The target is a putative gamma-glutamylcyclotransferase from Brassicaceae, or possibly one domain of it.

Target sequence: MTSSDHSPSHNVFVYGSFQEPAIVGLILECTPVIVSAQLHGFHRYRLKGRLHPCIAPSETGVINGKVLTGLTDSQLQNLDMIEGAEYERKTVEVVLTDTSQKMQVEAFIWANKDDPDMYGEWDFEEWKRLHMEKFIEASKKFIEWKKNPDGRGREEFEKFVQEDPPVA

Starting binder sequence: SRRPTRAERQRELNSIAAEFLRLQDEYADWLDEERRLRRAAGGRLSRRDRRRLRREARELKDGFDLVFLKFLRWLGISV

This is the structural model for those sequences.
């Protein structure tokens, strides 16, 4: 059941790991309707030392991504907290892939447009192949450890920290 | 703007883990104190003790939530 029929709804263009419904369900604890879209005028960069992308203006750039539709104010606030100050949330126009309709949506744009850490092109299929399974496994373990704050999962968590975790 | 080394990444993860484990220790202490106070009060906590324990429990929950967000950022979660 939605939180309210009269709540403002927010549509968010996602272009990294949140393009995967399993990730959205695991981390955001919601199941929005997700539609394919393109954002023009931006390029999706890799970031040195990070596994996640960023976007910044680029005259000829086109990004294939998704729109998470119908998010509540609370869900959008959670995204703001997750992304932090390294991104700025801005309204942009996307073209929905299936209908060619234009839509005004929110997107998280890298705040430092001249960041020397931005390079290359971030590839979602590559991320899914190389990192997604380990990301999901690690996130599930952490969620379980968080639910058991009395320390019963401590030994397992300590072993996880000592193993070789995913590298950027 | 340099790419972090494997050692720098590991040190960051160790810091996140240490914070998490400290919070677990604090929660264990909180549980012991709650049981002690309940025994001393014959099974019923005073309103003041109940309010204090609830505030402390909320602070612990907020701490665990923050550590989780740091871990997600370390893993590379992003929009």

All structures and binding changes here are computed predictions, not laboratory measurements.

The binder's Arg3 rests on the target's Lys48 and Gly49, Arg11 has no steady contact, and Gly76 grazes the target's Leu51 and His52. Do Arg3 to Ala, Arg11 to Ala and Gly76 to Glu together leave binding intact? Yes, and they greatly improve predicted binding, so this mutant becomes the running best. Glu76 packs against the target's Arg50, Leu51 and His52 and hydrogen-bonds to that loop's backbone. This added grip may explain the gain, though no mutation is tested alone.

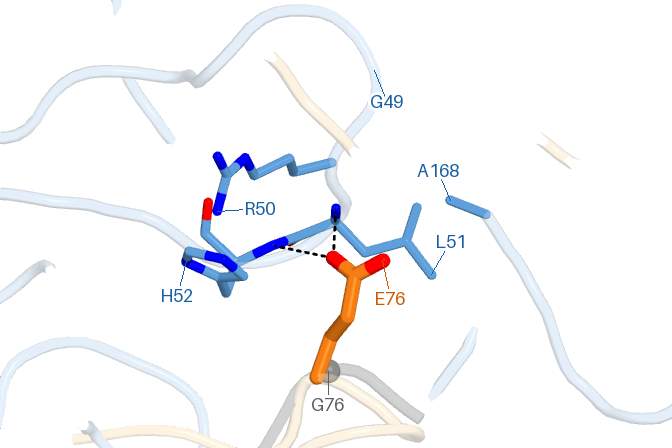
Gly76 to Glu beside target Arg50, Leu51 and His52, with the old side chain gray, the new one orange and target residues blue. Here and below, any dashes link polar atoms that lie close in one sampled model; the text counts only contacts that most of the models share.

Leu75, in the binder's second helix, touches the target's Ala138 and Pro166. Does Leu75 to Ala make the association less stable? Yes, much less stable in the prediction. Ala75 touches the target's Phe135 instead, and is probably too small to fill the space leucine occupied.

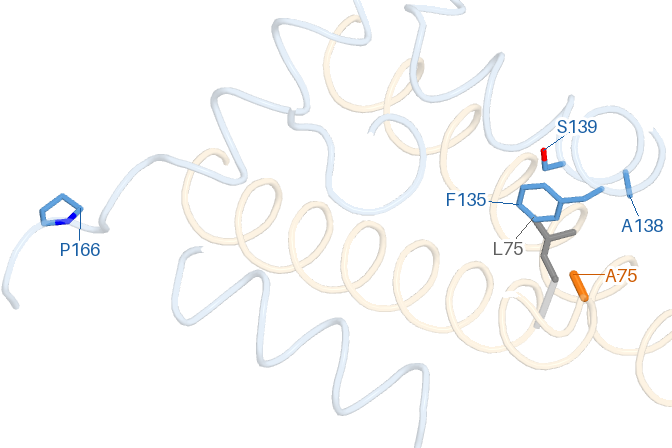
Leu75 to Ala near target Phe135, Ala138 and Pro166.

The binder's Gln24 touches the target's Pro149, while in its tail Ile77 meets target Phe18, Ile23 and Phe135, and Val79 nestles against target Val14, Tyr15, Glu83 and Phe108. Is a mutant with Gln24 to Asn, Ile77 to Leu and Val79 to Phe stronger or weaker than the running best? Far weaker, as modelled. Leu77 loses the target's Ile23, and Phe79 loses backbone hydrogen bonds to target Tyr15 and Glu83. The ring may crowd its pocket, but any of the mutations could contribute.

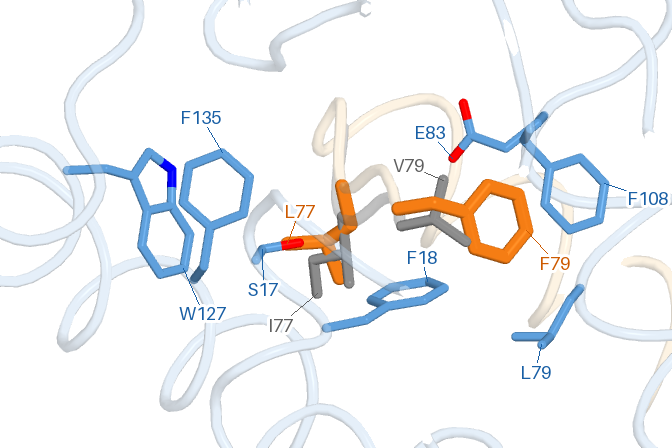
Val79 to Phe and Ile77 to Leu among target Phe18, Glu83, Phe108 and Phe135.

Leu21, in the binder's first helix, lies against the target's Arg154, Phe157 and Glu158; the binder's Phe68 covers target Phe142, Ile143 and Lys146. Does binding survive Leu21 to Asn with Phe68 to Asn? No, predicted binding is severely impaired, and no reliable placement emerges. Small polar amides presumably replace this hydrophobic packing poorly.

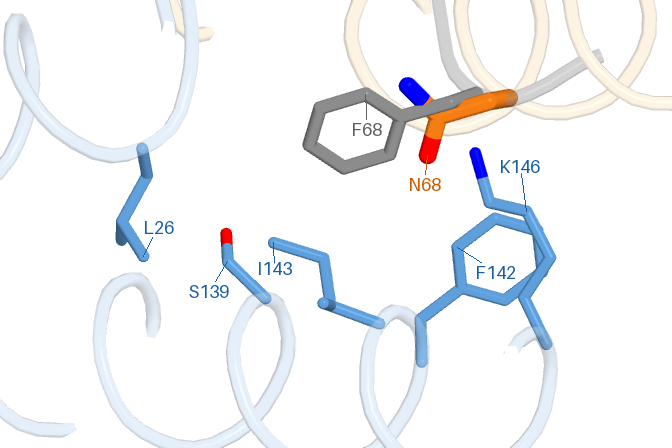
Phe68 to Asn near target Phe142, Ile143 and Lys146.

The binder's Ala3 touches the target's Gly49 and Arg50, and its Phe71 sits among target Ala138, Phe142 and Phe160. Do Ala3 to Val and Phe71 to Leu destabilize the complex? Yes, predicted stability falls sharply, leaving the binder's position uncertain. Losing a ring among aromatic neighbours is a plausible cause, although Val3 cannot be excluded.

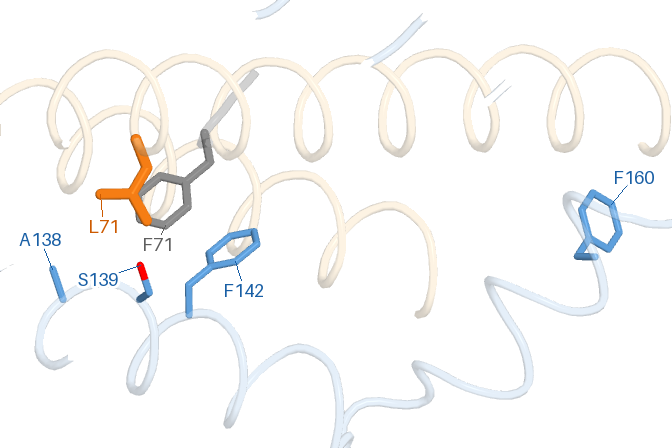
Phe71 to Leu near target Ala138, Phe142 and Phe160.

Does Leu21 to Glu, at the binder position facing target Arg154, Phe157 and Glu158, give a stronger or weaker binder? A much weaker one, by prediction. The binder shifts, and Glu21 finds no lasting partner despite the nearby arginine. With the earlier asparagine mutant, this suggests the site needs a hydrophobic side chain.

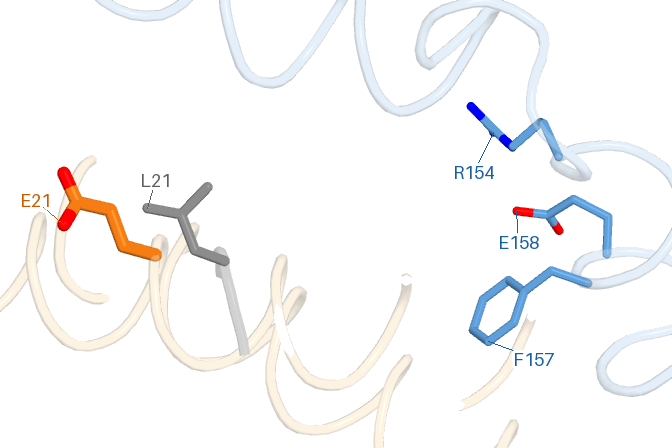
Leu21 to Glu near target Arg154, Phe157 and Glu158.

Asp65, in the binder's second helix, forms a salt bridge with the target's Lys146. Does Asp65 to Glu leave binding intact? Yes, and predicted binding improves greatly, making this the running best. The bridge persists, and the binder's Arg73 gains a hydrogen bond to the backbone of target Met81. Glutamate's extra reach may let the helix settle better, though the contacts hardly explain so large a gain.

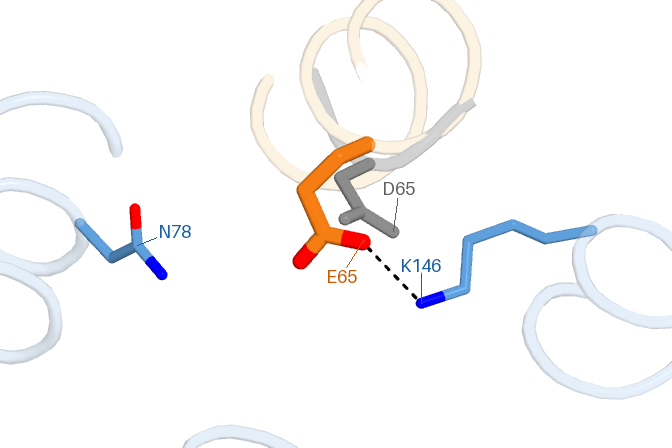
Asp65 to Glu with target Asn78 and Lys146.

The binder's Trp74 leans on the target's Pro166. Is the association less stable after Trp74 to Val? Yes, the computed loss is large. Val74 makes no steady contact, probably because it cannot reach the proline that the broad indole ring covered.

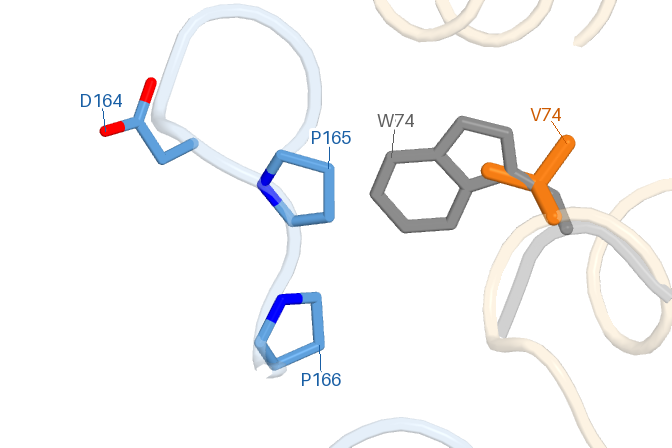
Trp74 to Val near target Asp164, Pro165 and Pro166.

The binder's Gln24 touches target Pro149 and Gly151, its Leu69 meets target Asn78, Met81 and Ile82, and its Arg73 also contacts the last two. Is the mutant combining Gln24 to Glu, Leu69 to Ile and Arg73 to Gln stronger or weaker? Far weaker in the prediction, with no dependable binding arrangement. Charge and shape change together, so the cause remains unresolved.

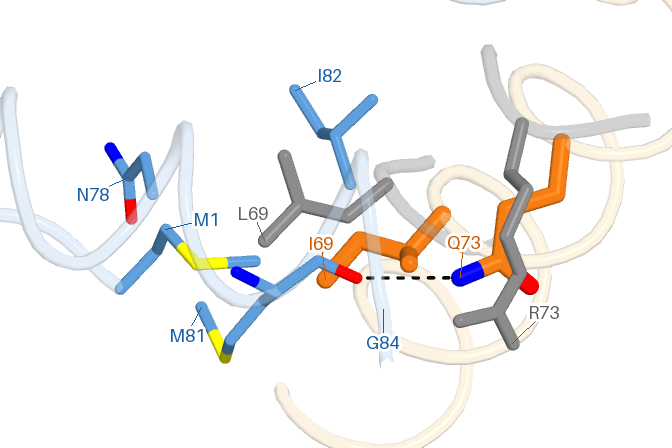
Leu69 to Ile and Arg73 to Gln near target Asn78, Met81 and Ile82.

Tyr27, in the binder's first helix, lies over the target's Pro149 and Asp150. Does Tyr27 to Glu preserve binding? No, it badly impairs predicted binding. Glu27 pairs with the target's Lys146, while the binder's Glu65 and Phe68 lose their hold on that lysine. The new salt bridge seems to compete with the old one while sacrificing the ring's packing.

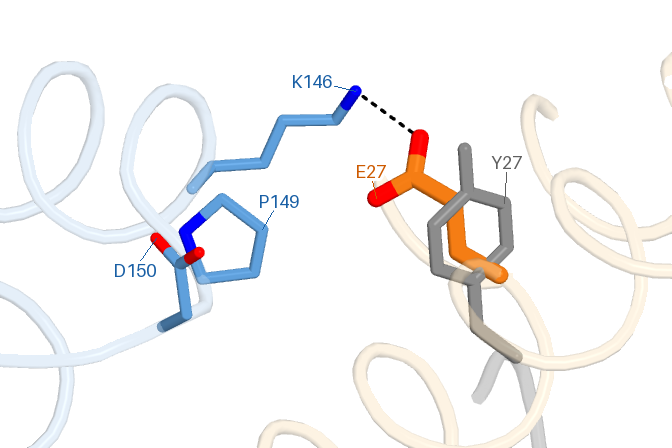
Tyr27 to Glu near target Lys146, Pro149 and Asp150.

The binder's Leu72 touches target Ile27 and Ile82, and its Leu75 touches target Ala138. Do Leu72 to Phe and Leu75 to His make the association less stable? Yes, far less, as computed. Phe72 reaches additional target residues, including Phe18 and Leu26, and His75 meets target Phe135, but the binder loses packing on target Pro149 and Phe157. Bulk here may pry other parts of the interface loose.

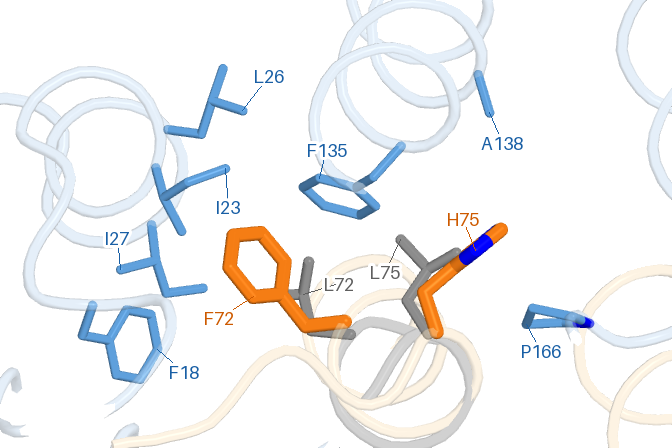
Leu72 to Phe and Leu75 to His among target Phe18, Ile27, Phe135 and Ala138.

The binder's Gln10 hydrogen-bonds to the backbone of target Val161, and its Phe71 packs against target Ala138, Phe142 and Phe160. Does Gln10 to Glu with Phe71 to Leu strengthen or weaken binding? Predicted binding is far weaker, with no trustworthy placement. Both Leu71 mutants behave this way, which casts suspicion on it without isolating it; glutamate also lacks glutamine's hydrogen-bond donor.

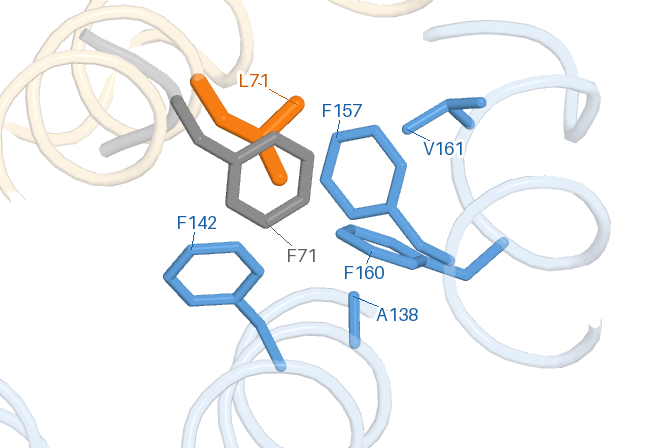
Phe71 to Leu near target Ala138, Phe142 and Phe160.

The binder's Ala17 fits against target Phe157 and Val161, while its Glu65 pairs with target Lys146. Do Ala17 to Leu and Glu65 to Ser leave binding intact? No, predicted binding suffers heavily. Ser65 only brushes the lysine, and Leu17 reaches target Trp145 while the binder's Phe20 and Leu21 lose target Phe157. Crowding and the missing salt bridge could both matter.

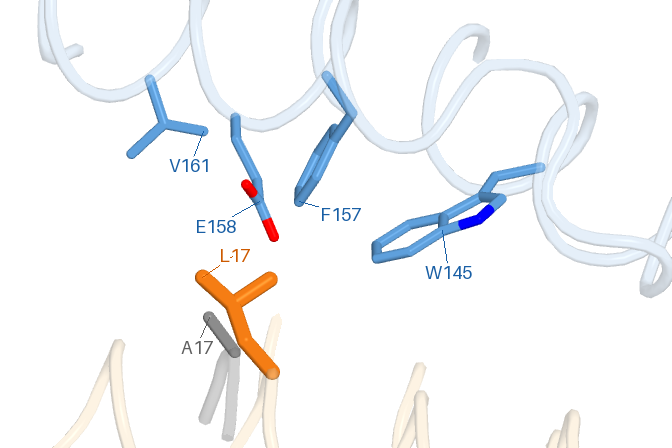
Ala17 to Leu near target Trp145, Phe157 and Val161.

Lys61, in the binder's second helix, has no steady target contact. Does Lys61 to Arg destabilize the association? No, predicted stability is about the same, and the running best stays unchanged. Arg61 also finds no partner, as might be expected for a similar charge outside the interface.

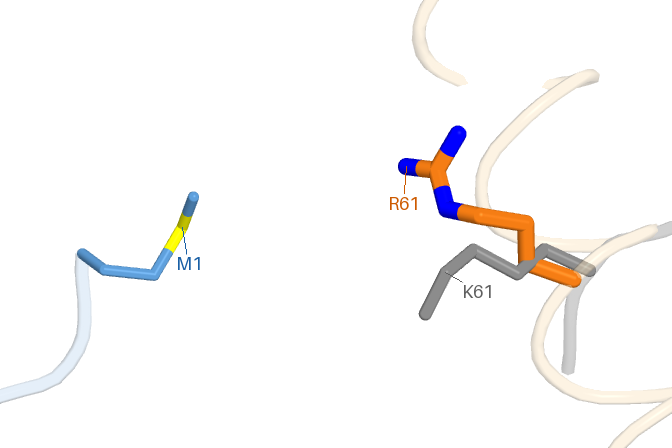
Lys61 to Arg with target Met1.

The binder's Arg6 has no regular partner, its Asp25 forms a salt bridge with target Arg154, and its Leu75 touches target Ala138. Is a mutant with Arg6 to Lys, Asp25 to Gln and Leu75 to Ala stronger or weaker? Much weaker, as modelled. The binder shifts, the bridge disappears and Ala75 only skims target Phe135. Ala75 alone was already costly, so the bridge's importance remains uncertain.

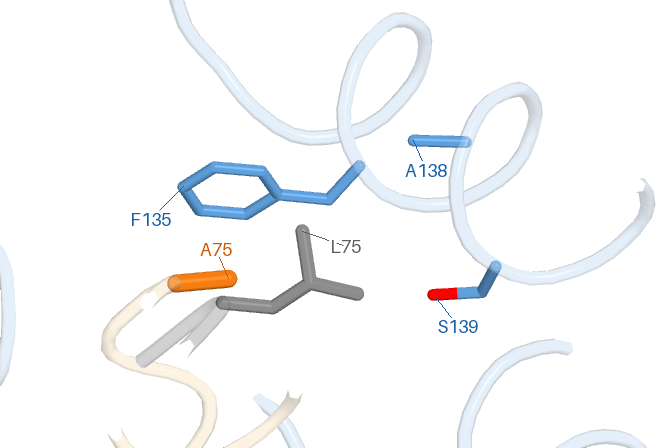
Leu75 to Ala near target Phe135, Ala138 and Ser139.

The binder's Tyr27 covers target Pro149 and Asp150, and its Ser78 hydrogen-bonds through its backbone to target Ser17 and Phe18. Does binding withstand Tyr27 to Leu with Ser78 to Tyr? No, predicted binding drops steeply. Leu27 keeps the proline contact, but the binder moves and Tyr78 loses those hydrogen bonds. Tyrosine may be too large for the tail's site, though its effect is not isolated.

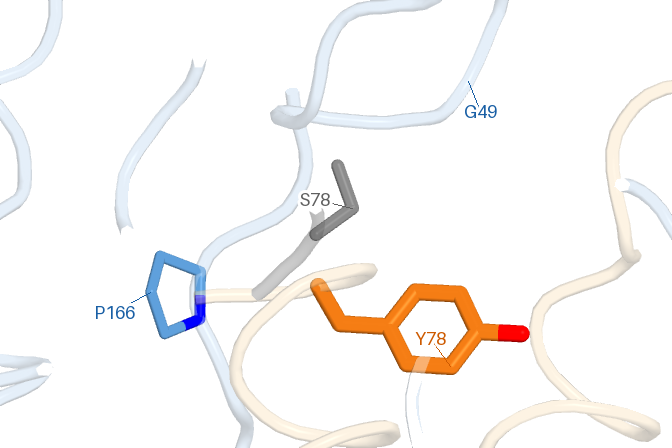
Ser78 to Tyr near target Gly49 and Pro166, with the old binder laid onto the new pose.

The binder's Gln10 bonds to the backbone of target Val161, and its Glu76 grips target Arg50, Leu51 and His52. Do Gln10 to Arg and Glu76 to Gln make the association less stable? No, it is predicted to become more stable, and this mutant becomes the running best. Arg10 hydrogen-bonds to the backbone of target Val161, Gln162 and Glu163, while Gln76 keeps its packing and a bond to target Leu51. Arginine's longer reach may help, though the mutations are not separated.

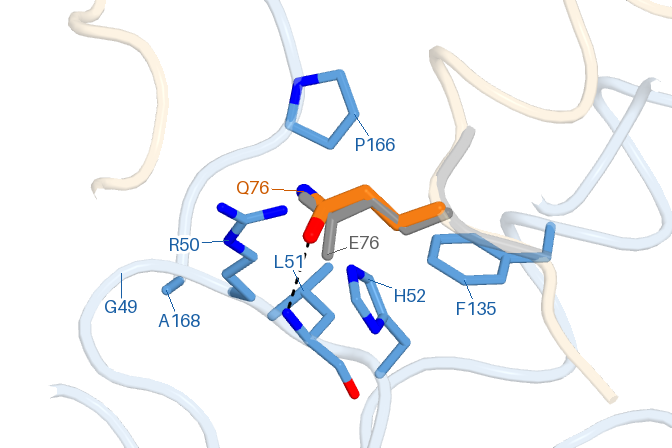
Glu76 to Gln beside target Arg50, Leu51 and His52.

That mutant is the best overall, predicted to bind far better than the start. It carries Arg3 to Ala, Gln10 to Arg, Arg11 to Ala, Asp65 to Glu and Gly76 to Gln.

Final sequence: SRAPTRAERRAELNSIAAEFLRLQDEYADWLDEERRLRRAAGGRLSRRDRRRLRREARELKDGFELVFLKFLRWLQISV

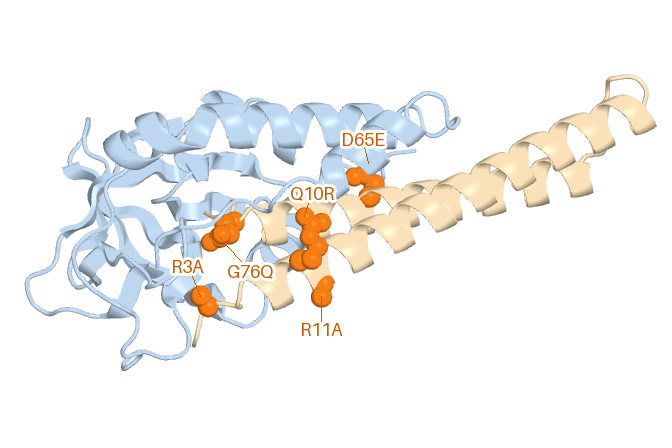
The final complex, with the target pale blue, the binder pale orange and side chains that differ from the start as orange spheres.

The predictions favor a closely fitted hydrophobic face. Single mutations support the binder's Leu21 against target Phe157, Tyr27 over target Pro149, Trp74 by the target's terminal prolines and Leu75 against target Ala138. Combined mutations suggest, less firmly, keeping the binder's Phe68 and Phe71 around target Phe142, a small Ala17, and a compact Ser78 and Val79 whose backbone bonds to the target.

Around that face, the predictions favor long polar side chains on the binder: glutamate at 65 for target Lys146, glutamine or glutamate at 76 for the target's Arg50 to His52 loop, and probably arginine at 10 for the backbone around target Val161. They argue against shrinking or charging the hydrophobic anchors, forcing bulk into snug sites, or adding an acid that competes for the target's Lys146.